# Substitutions in a minibinder against a pyridoxamine 5'-phosphate oxidase family protein

The starting design was a 70-residue minibinder with two helices and two strands, modelled against a pyridoxamine 5'-phosphate oxidase family protein from Actinomycetes. All structures and binding outcomes here were computed, and none was measured.

Target sequence: MSVPVDLDELGQQLEAFGFAYLLTVGDGLRAHAVAVRPALADGQLVVEGLGRRTLANLQARPDVSLVWPPVEEGGYSLILDGRAASFHEESRGVRVAPEHAVLHRPAG

Starting design: SRRRRFAREQKRAFERALRRLERRDGGIRVEIEYDDEDNSFYFDIKGPPDREPDPLAFLRLLLAAELSLE

Backbone model:
């Protein structure tokens, strides 16, 4: 079951969640996930302290997803698709521009 | 350490989700590799001979299966 999330309401939705997985694609089309704590700033998700492999994936293949798992068993996850829009070298950071988001809960 | 314990717990959760997905689609095989330097996980996905899955679509499906562990 997926419920659309208005991107203008993303900040409120994020209050119900903890960490997320940043999903990227590496060389050889290797799927990749890293645990992150994105912060919303000016409509973009800011992630800092990323490793070199993760940053290389984002620079080469900027279409990405973020998945916030539920904080309680049986709750909703938040699934966001977006695009790496800019990078900040000193913080090892990326800004992800959201494109689409849903709350997801498997049908019971 | 707490970091290693957390990584093991995450890997176990991914493996449980993967077993559920494989029961629904037994033609897909996945190997999980932990990268200690990036504190991240790679998923090496092999699909049926006629088509391999899109990596991001697969990860979203995998995490949805893991999030349905009840």
């Amino acid at each position: 079951m997926s419920v659309p999330v208005d991107l203008d309401e993303l900040g409120q939705q994020l209050e119900a969640f903890g960490f997320a997985y940043l999903l990227t694609v590496g060389d050889g089309l290797r799927a990749h996930a890293v645990a992150v704590r994105p912060a919303l700033a000016d409509g973009q998700l800011v992630v800092e302290g990323l490793g070199r492999r993760t940053l290389a994936n984002l620079q080469a293949r900027p279409d990405v997803s973020l998945v916030w798992p539920p904080v309680e068993e049986g709750g909703y996850s938040l699934i966001l698709d977006g695009r790496a829009a800019s990078f900040h070298e000193e913080s090892r950071g990326v800004r992800v521009a959201p494109e689409h988001a849903v709350l997801h809960r498997p049908a019971g | 350490s707490r970091r290693r314990r957390f990584a093991r717990e995450q890997k176990r959760a991914f493996e449980r989700a993967l077993r559920r997905l494989e029961r629904r689609d037994g033609g897909i095989r996945v190997e999980i590799e932990y990268d200690d330097e990036d504190n991240s996980f790679y998923f090496d996905i092999k699909g049926p001979p006629d088509r391999e899955p899109d990596p991001l679509a697969f990860l979203r499906l995998l995490l949805a299966a893991e999030l349905s562990l009840e």

The binder's second strand paired with a target strand, with backbone hydrogen bonds from binder Phe41 and Phe43 to target Ala33 and Ala31. Beside this pairing, binder Glu33 and Asp44 formed salt bridges with target Arg30, and binder Asp38 reached from a loop to the backbone of target Arg53 and Thr54. The binder's second helix laid Pro55, Leu56, Leu59, Arg60 and Leu63 across the target's sheet, while Gln10 and Phe14 of its first helix met target Tyr21.

## The helices and the target's sheet

The L59A variant's predicted affinity for the target decreased sharply. In the second helix, binder Leu59 had rested against target Leu23, Ala31 and His32, whereas alanine reached only Leu23. Binder Pro55 also lost contact with target Ala31. The shorter side chain probably left a hollow in a largely nonpolar patch, and the starting design remained the running best.

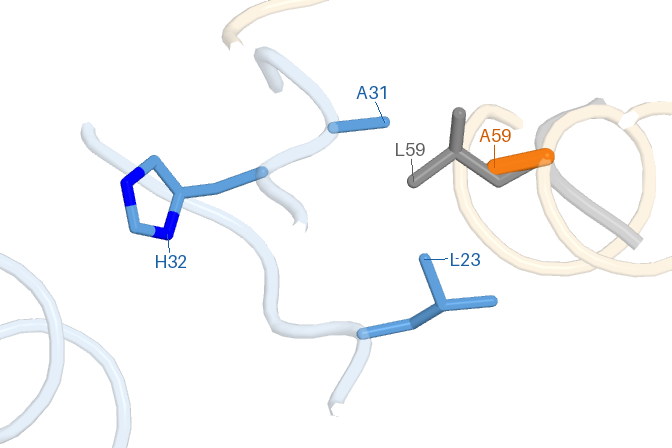
L59A is shown with the old side chain in gray, the new one in orange, and target Leu23, Ala31 and His32 in blue. Each close-up shows one of several predicted models, with close polar atoms joined by dashes; a bond that most other predictions lack is treated as absent in the text.

The bottom line on A64Y was poorer predicted binding. Binder Ala64, further along the same helix, had only grazed target His104 and Pro106. Tyrosine pressed against both and against target Ile79, yet the added contact brought no benefit. The ring may have been too bulky to sit comfortably there, and alanine was retained.

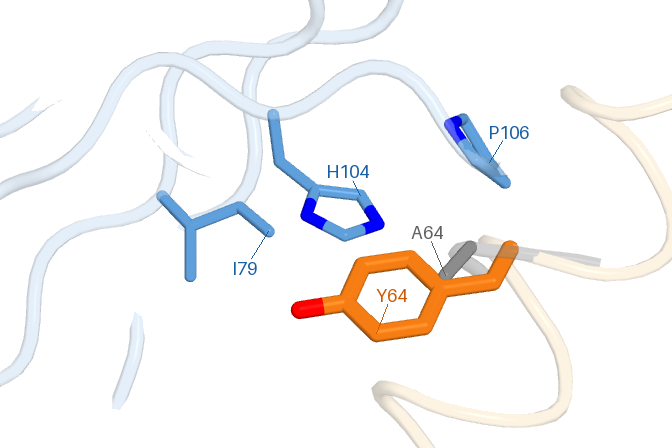
A64Y is shown beside target Ile79, His104 and Pro106.

The L18I variant's computed affinity appeared higher than that of the running best. Neither leucine nor isoleucine at this position in the binder's first helix made lasting contact with the target, although binder Ala64 now settled against target His104. The differently branched side chain might have adjusted the binder's internal packing, but the contacts did not establish a cause. L18I was carried forward.

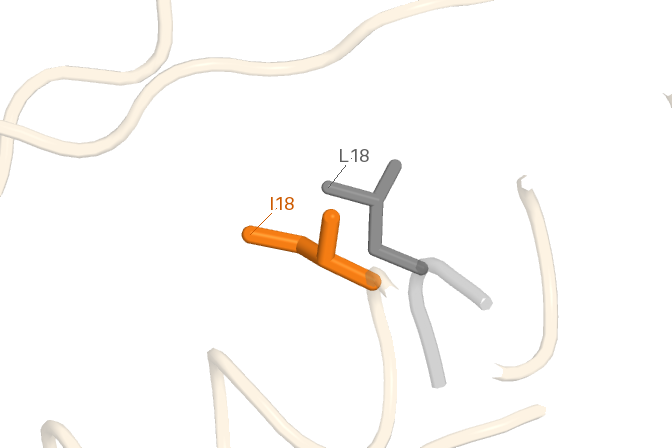
L18I is shown with no target residue near enough to draw.

The next candidate carried E66S, and the predicted outcome for binding was a decline. Binder Glu66, in the second helix, had no persistent partner on the target, and serine only brushed target Pro69 and Pro70. The contacts around it shifted: binder Arg60 gained target Leu23 and Val67, and binder Leu67 gained target Glu72, while binder Leu63 lost target Val67 and binder Ala64 lost target His104. Serine favors a helix less than glutamate does, so it may have unsettled this segment. The substitution was dropped.

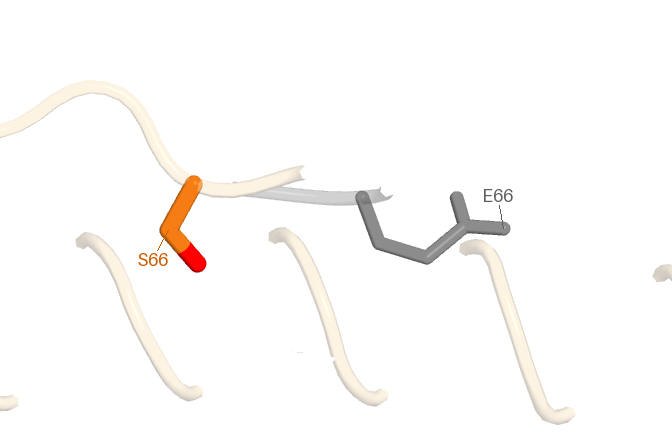
E66S is shown with the old binder laid onto the new pose and no target residue close enough to draw.

Grafting P53E and L67V onto the running best loosened its modelled grip on the target. Binder position 53, in a loop, stayed clear of the target as either residue. In the second helix, binder Leu67 had leaned on target Tyr21, a contact that valine did not keep, and binder Ala64 parted from target His104. Valine's shorter reach was a plausible cause, though this candidate could not separate it from the loss of the loop proline. Neither substitution was kept.

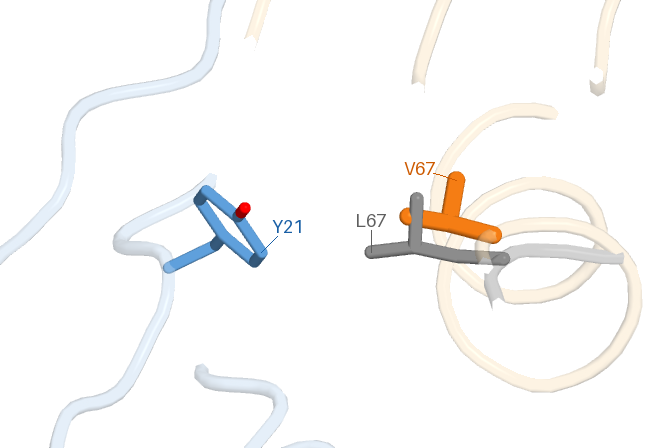
L67V is shown next to target Tyr21.

With A7I and E66S in place, the target was predicted to be engaged worse than by the running best. Neither binder position 7, in the first helix, nor position 66 held on to the target before or after. Binder Leu63 lost target Val67, as it had with E66S alone, and binder Ala64 lost target Ile79. This again suggested a disturbed second helix, with the share of A7I unresolved, and the pair was set aside.

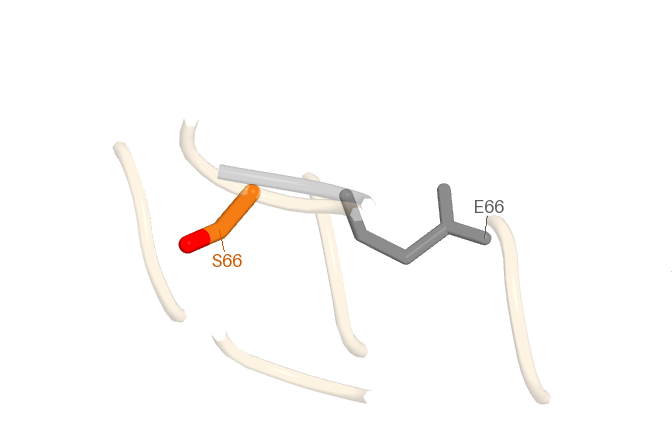
E66S is shown without target residues, as none lay close enough.

## The strands and the loop between them

Predicted affinity decreased for the variant carrying E33D and Y42F. In the first strand, binder Glu33 had formed a salt bridge with target Arg30, which the shorter aspartate scarcely reached. In the second, Phe42 kept the tyrosine's contacts with target Arg30 and His32 and added target Arg53. Binder Asp38 also lost its hydrogen bonds to target Thr54, and binder Pro55 lost target Ala31. Either the shortened acid or the missing hydroxyl could have been responsible, and both substitutions were discarded.

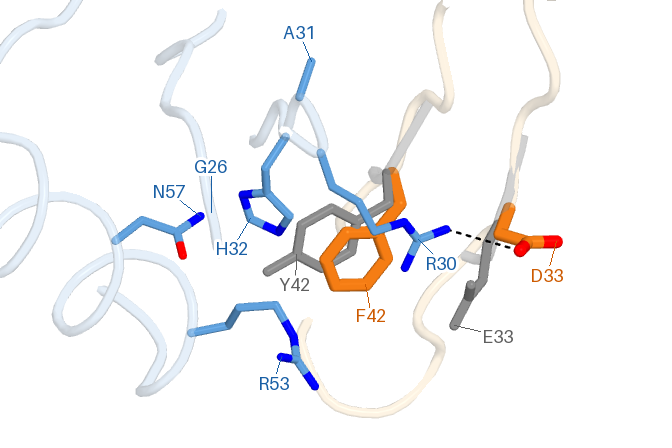
Y42F and E33D are shown with target residues including Arg30, His32, Arg53 and Asn57.

For D35S with P55K, the bottom line was poorer computed binding. Binder Asp35, in the first strand, had lain against target Arg53 in a salt bridge, which serine gave up entirely. Binder Pro55 had fitted against target Val25, Leu29 and Ala31 at the start of the second helix, where lysine kept only Leu29. Binder Asp38 also lost its bonds to the target backbone. A charge pair and a nonpolar fit disappeared together, so neither could be blamed alone, and the running best stood.

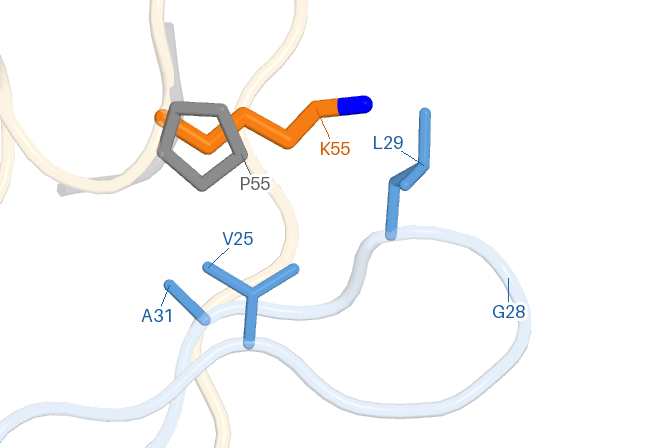
P55K is shown among target Val25, Gly28, Leu29 and Ala31.

The Y42S variant's predicted affinity seemed lower than that of the running best. The ring of binder Tyr42 had lain against target Arg30 and His32, while serine made only glancing contact with them and their neighbors. Binder Leu59 lost target His32 as well. An aromatic ring offers a broad face to the flat groups of arginine and histidine, and serine was probably too small to replace it. Tyrosine stayed.

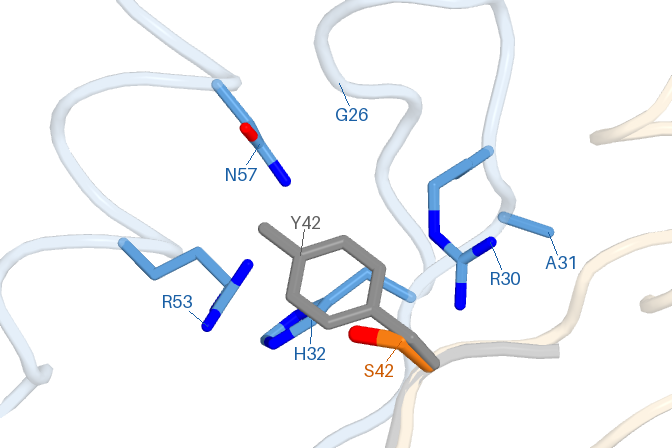
Y42S is shown with target residues including Arg30, Ala31, His32 and Arg53.

The binder was then given F41K, and the computed outcome was a steep decline in binding. The backbone hydrogen bond from this second-strand position to target Ala33 survived. Binder Asp38, however, came away from target Arg53 and the backbone of target Thr54, even as binder Glu33 gained a salt bridge to that arginine. Phenylalanine may have supported the binder's nonpolar core, and through it the loop, in a way that a charged lysine could not. The substitution was rejected.

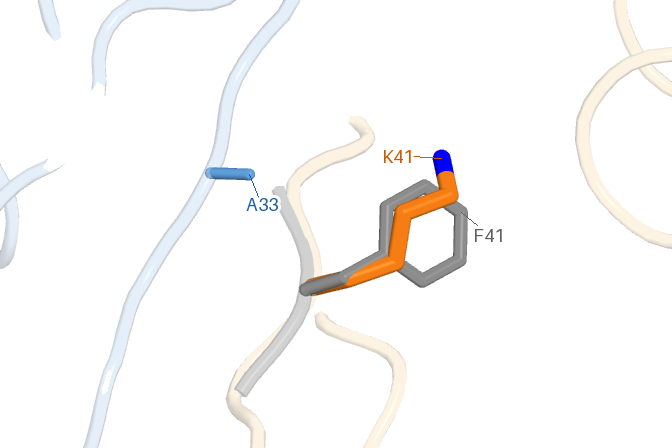
F41K is shown opposite target Ala33.

Grafting D38L onto the running best loosened its predicted grip. In the loop, binder Asp38 had nestled against target Gly51 and Arg53, hydrogen bonding to the backbone of target Arg53 and Thr54 and to the threonine's side chain. Leucine merely rested on the arginine, and binder Pro55, Leu59 and Leu63 also lost contacts. A carboxylate suits the exposed backbone amides at the start of a helix, so the likely cost was leucine's inability to accept those bonds. Aspartate was retained.

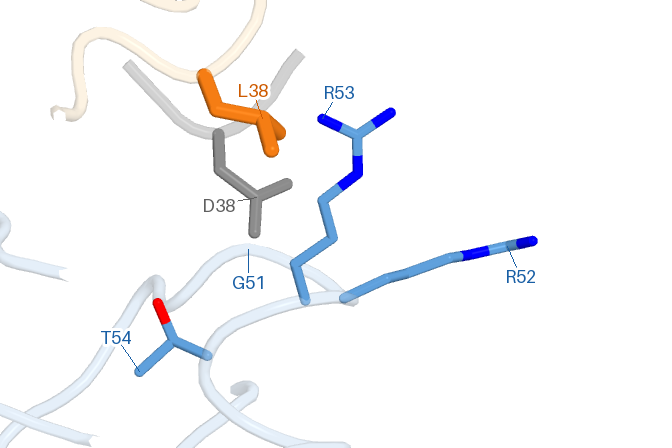
D38L is shown beside target Gly51, Arg52, Arg53 and Thr54.

## Along the second helix and its surroundings

With L61D in place, the target was engaged better than by the running best, according to the prediction. Binder position 61, in the second helix, made no sustained contact with the target as either residue. Elsewhere, binder Leu56 gained target Asp63 and binder Leu63 lost target Val67, an exchange that did not explain the gain. L61D joined L18I in the running best.

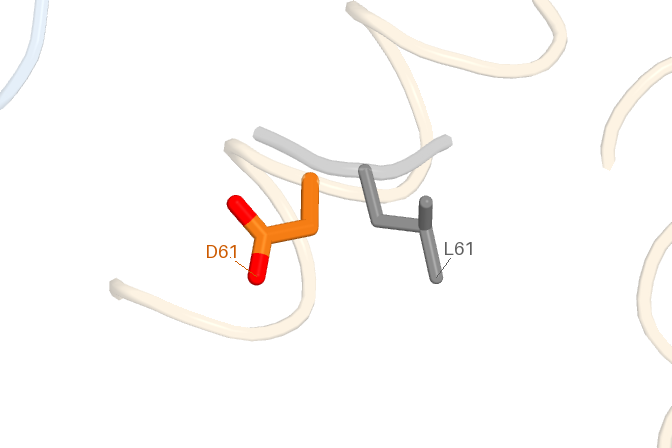
L61D is shown with no target residue within drawing range.

The computed affinity of the variant with D35E and L56I decreased. Glutamate at binder position 35 preserved the salt bridge with target Arg53. Binder Leu56 had touched target Leu23, Val25, Asp63 and Val64, whereas isoleucine kept Leu23 and Val25, added target Thr24 and let go of the others. Binder Arg60 also lost target Ser65. Leucine's shape may have spanned the neighboring target strands better, although a cost from the longer acid could not be excluded. Neither substitution was adopted.

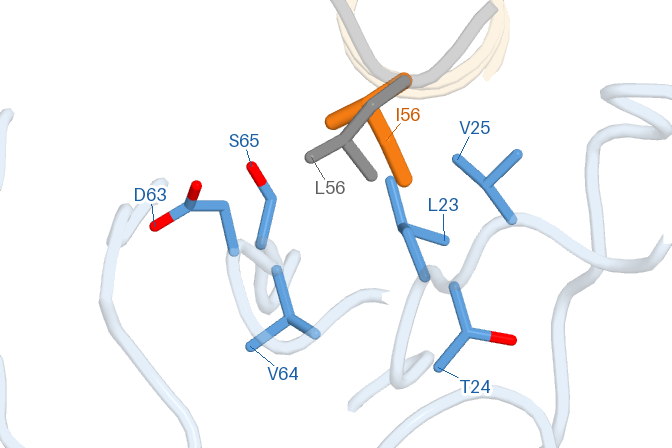
L56I is shown over target Leu23, Thr24, Val25, Asp63, Val64 and Ser65.

The bottom line on N39E with S68A was improved predicted binding. Binder position 39, in the second strand, only skimmed target Val34 as either residue. Near the end of the second helix, Ala68 tucked against target Pro70 and Pro106, where serine had made no lasting contact, and binder Tyr42 gained a hydrogen bond to target Asn57. Alanine favors helices and suits nonpolar proline rings, which could account for the gain, but neither substitution was tested alone. Both were carried forward with L18I and L61D.

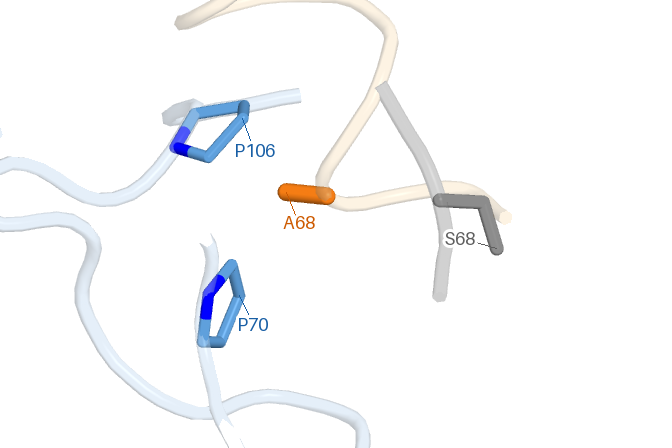
S68A is shown against target Pro70 and Pro106.

## The end of the second helix

The modelled affinity of the candidate with L63A and L67V appeared far lower than that of the running best. Binder Leu63 had covered target Tyr21 and Leu23, and binder Leu67 had shared the tyrosine. Alanine instead met target Val67, while valine lay by target Glu72 and Glu73. Binder Ala68 gained a backbone hydrogen bond to target Pro70 but lost target Pro106. The helix seemed to have traded a nonpolar seat for a less suitable one, and the pair was dropped.

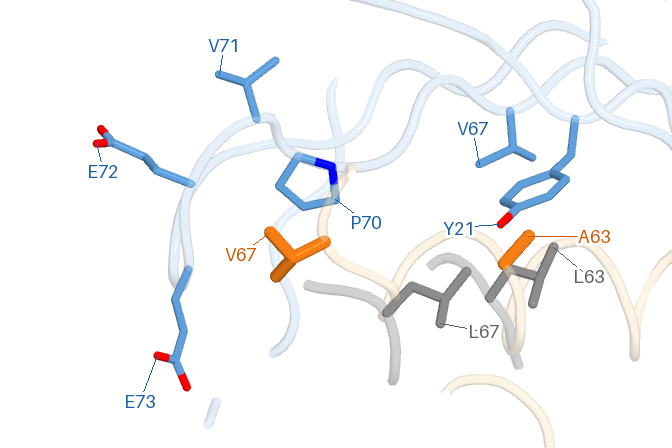
L67V and L63A are shown with the old binder laid onto the new pose, near target residues including Tyr21, Val67, Glu72 and Glu73.

Another candidate combined E66S and L69P, and the predicted outcome for binding was a large decline. Neither binder position had been in regular contact with the target, and afterwards Ser66 only grazed target Pro69. Despite some new contacts along the helix, binder Leu56, Leu63 and Ala68 lost target Asp63, Leu23 and Pro106, respectively. Serine and proline are both poor helix formers at such positions and might have frayed the helix end, but this candidate did not separate their effects. Neither was kept.

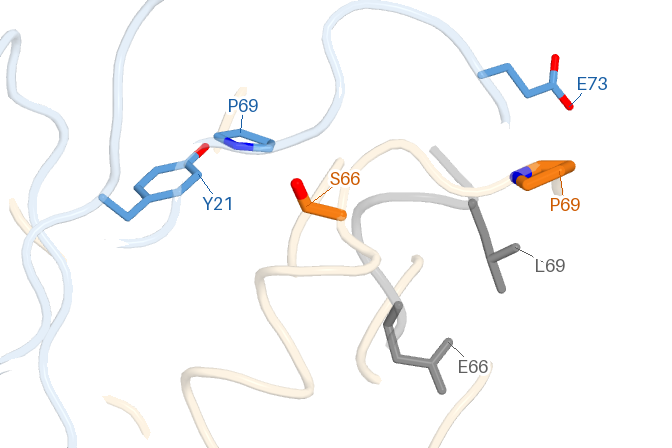
L69P and E66S are shown with target Tyr21, Pro69 and Glu73.

Grafting L67V alone onto the running best loosened its computed grip. Binder residue 67 again left target Tyr21 for target Glu72 and Glu73. Binder Ala68 drew closer to target Pro69 and Pro70 but lost target Pro106, and binder Leu63 lost target Leu23. This isolated a cost for valine, which had lacked the tyrosine contact in every candidate containing it, probably because it is shorter than leucine and less at home in a helix. Leucine stayed.

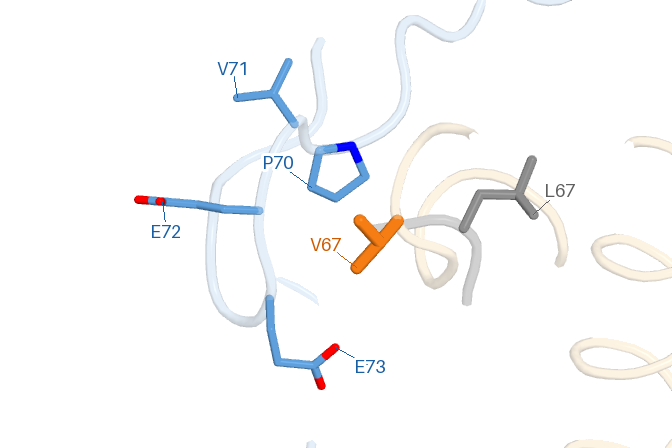
L67V is shown with the old binder laid onto the new pose, beside target Pro70, Val71, Glu72 and Glu73.

With E66S alone in place, the target was predicted to be engaged far worse than by the running best. Binder position 66 remained out of contact, yet binder Tyr42 lost its hydrogen bond to target Asn57 and binder Ala68 lost target Pro106. A new contact between binder Phe6 and target Phe19 did not compensate. Serine thus incurred a large penalty even without L69P, presumably through helix stability or the lost charge, and glutamate was retained.

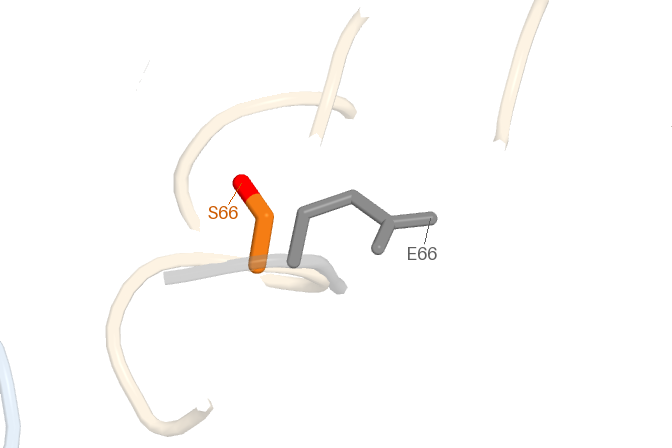
E66S is shown with no target residue near enough to include.

The L63A variant's predicted affinity for the target decreased. Binder residue 63 again exchanged target Tyr21 and Leu23 for target Val67, while binder Leu56 lost target Asp63 and binder Ala68 lost target Pro106. Alanine was probably too small to fill the leucine's place on the sheet, and it was not kept. Against the same running best, L63A and L67V each cost less alone than together, suggesting that both leucines helped to seat the helix.

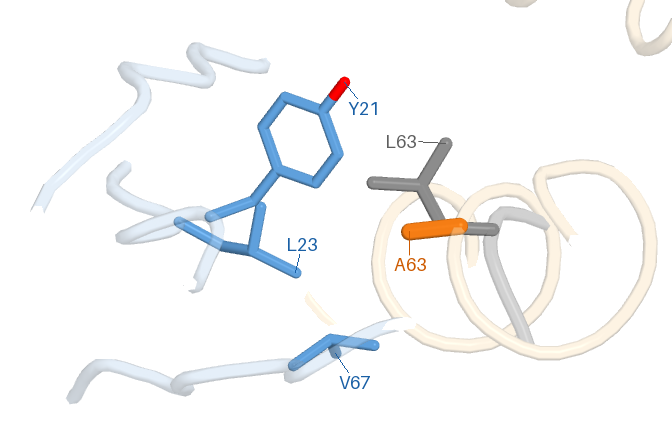
L63A is shown with target Tyr21, Leu23 and Val67.

## The whole interface

The best design overall carried L18I, N39E, L61D and S68A. Its predicted binding was far better than that of the starting design, and its interface was modelled with confidence.

Final design: SRRRRFAREQKRAFERAIRRLERRDGGIRVEIEYDDEDESFYFDIKGPPDREPDPLAFLRDLLAAELALE

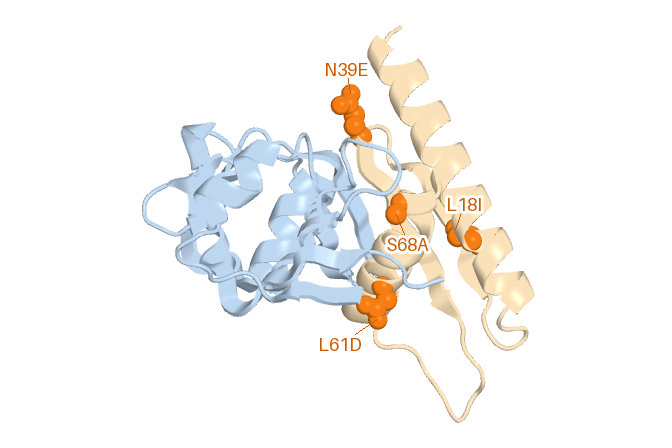
The final complex is shown with the target in pale blue, the binder in pale orange, and the side chains changed by L18I, N39E, L61D and S68A as orange spheres.

The predictions favored a binder that paired a strand with target Ala31 and Ala33 and covered the adjoining sheet with a nonpolar helix face. On that face they favored binder Pro55 and Leu56 near target Val25, Leu59 over target Leu23, and Leu63 and Leu67 against target Tyr21, although positions 55 and 56 were changed only in pairs. Alanine suited binder position 64, and the best design also had alanine at 68, against target Pro70 and Pro106.

Around the strands, the predictions favored binder Asp38 at the start of the target helix, Phe41 in the paired strand, and an aromatic ring at 42 against target Arg30 and His32. The best design also matched the target's arginines with acids, placing binder Glu33 and Asp44 at Arg30, binder Asp35 at Arg53, and binder Glu37 at Arg52.

The predictions disfavored shortening the binder's leucines at 59, 63 and 67, and placing tyrosine at 64, lysine at 41, leucine at 38 or serine at 42. They also responded to binder positions outside the contact surface, preferring isoleucine to leucine at 18, aspartate to leucine at 61, and glutamate to serine at 66.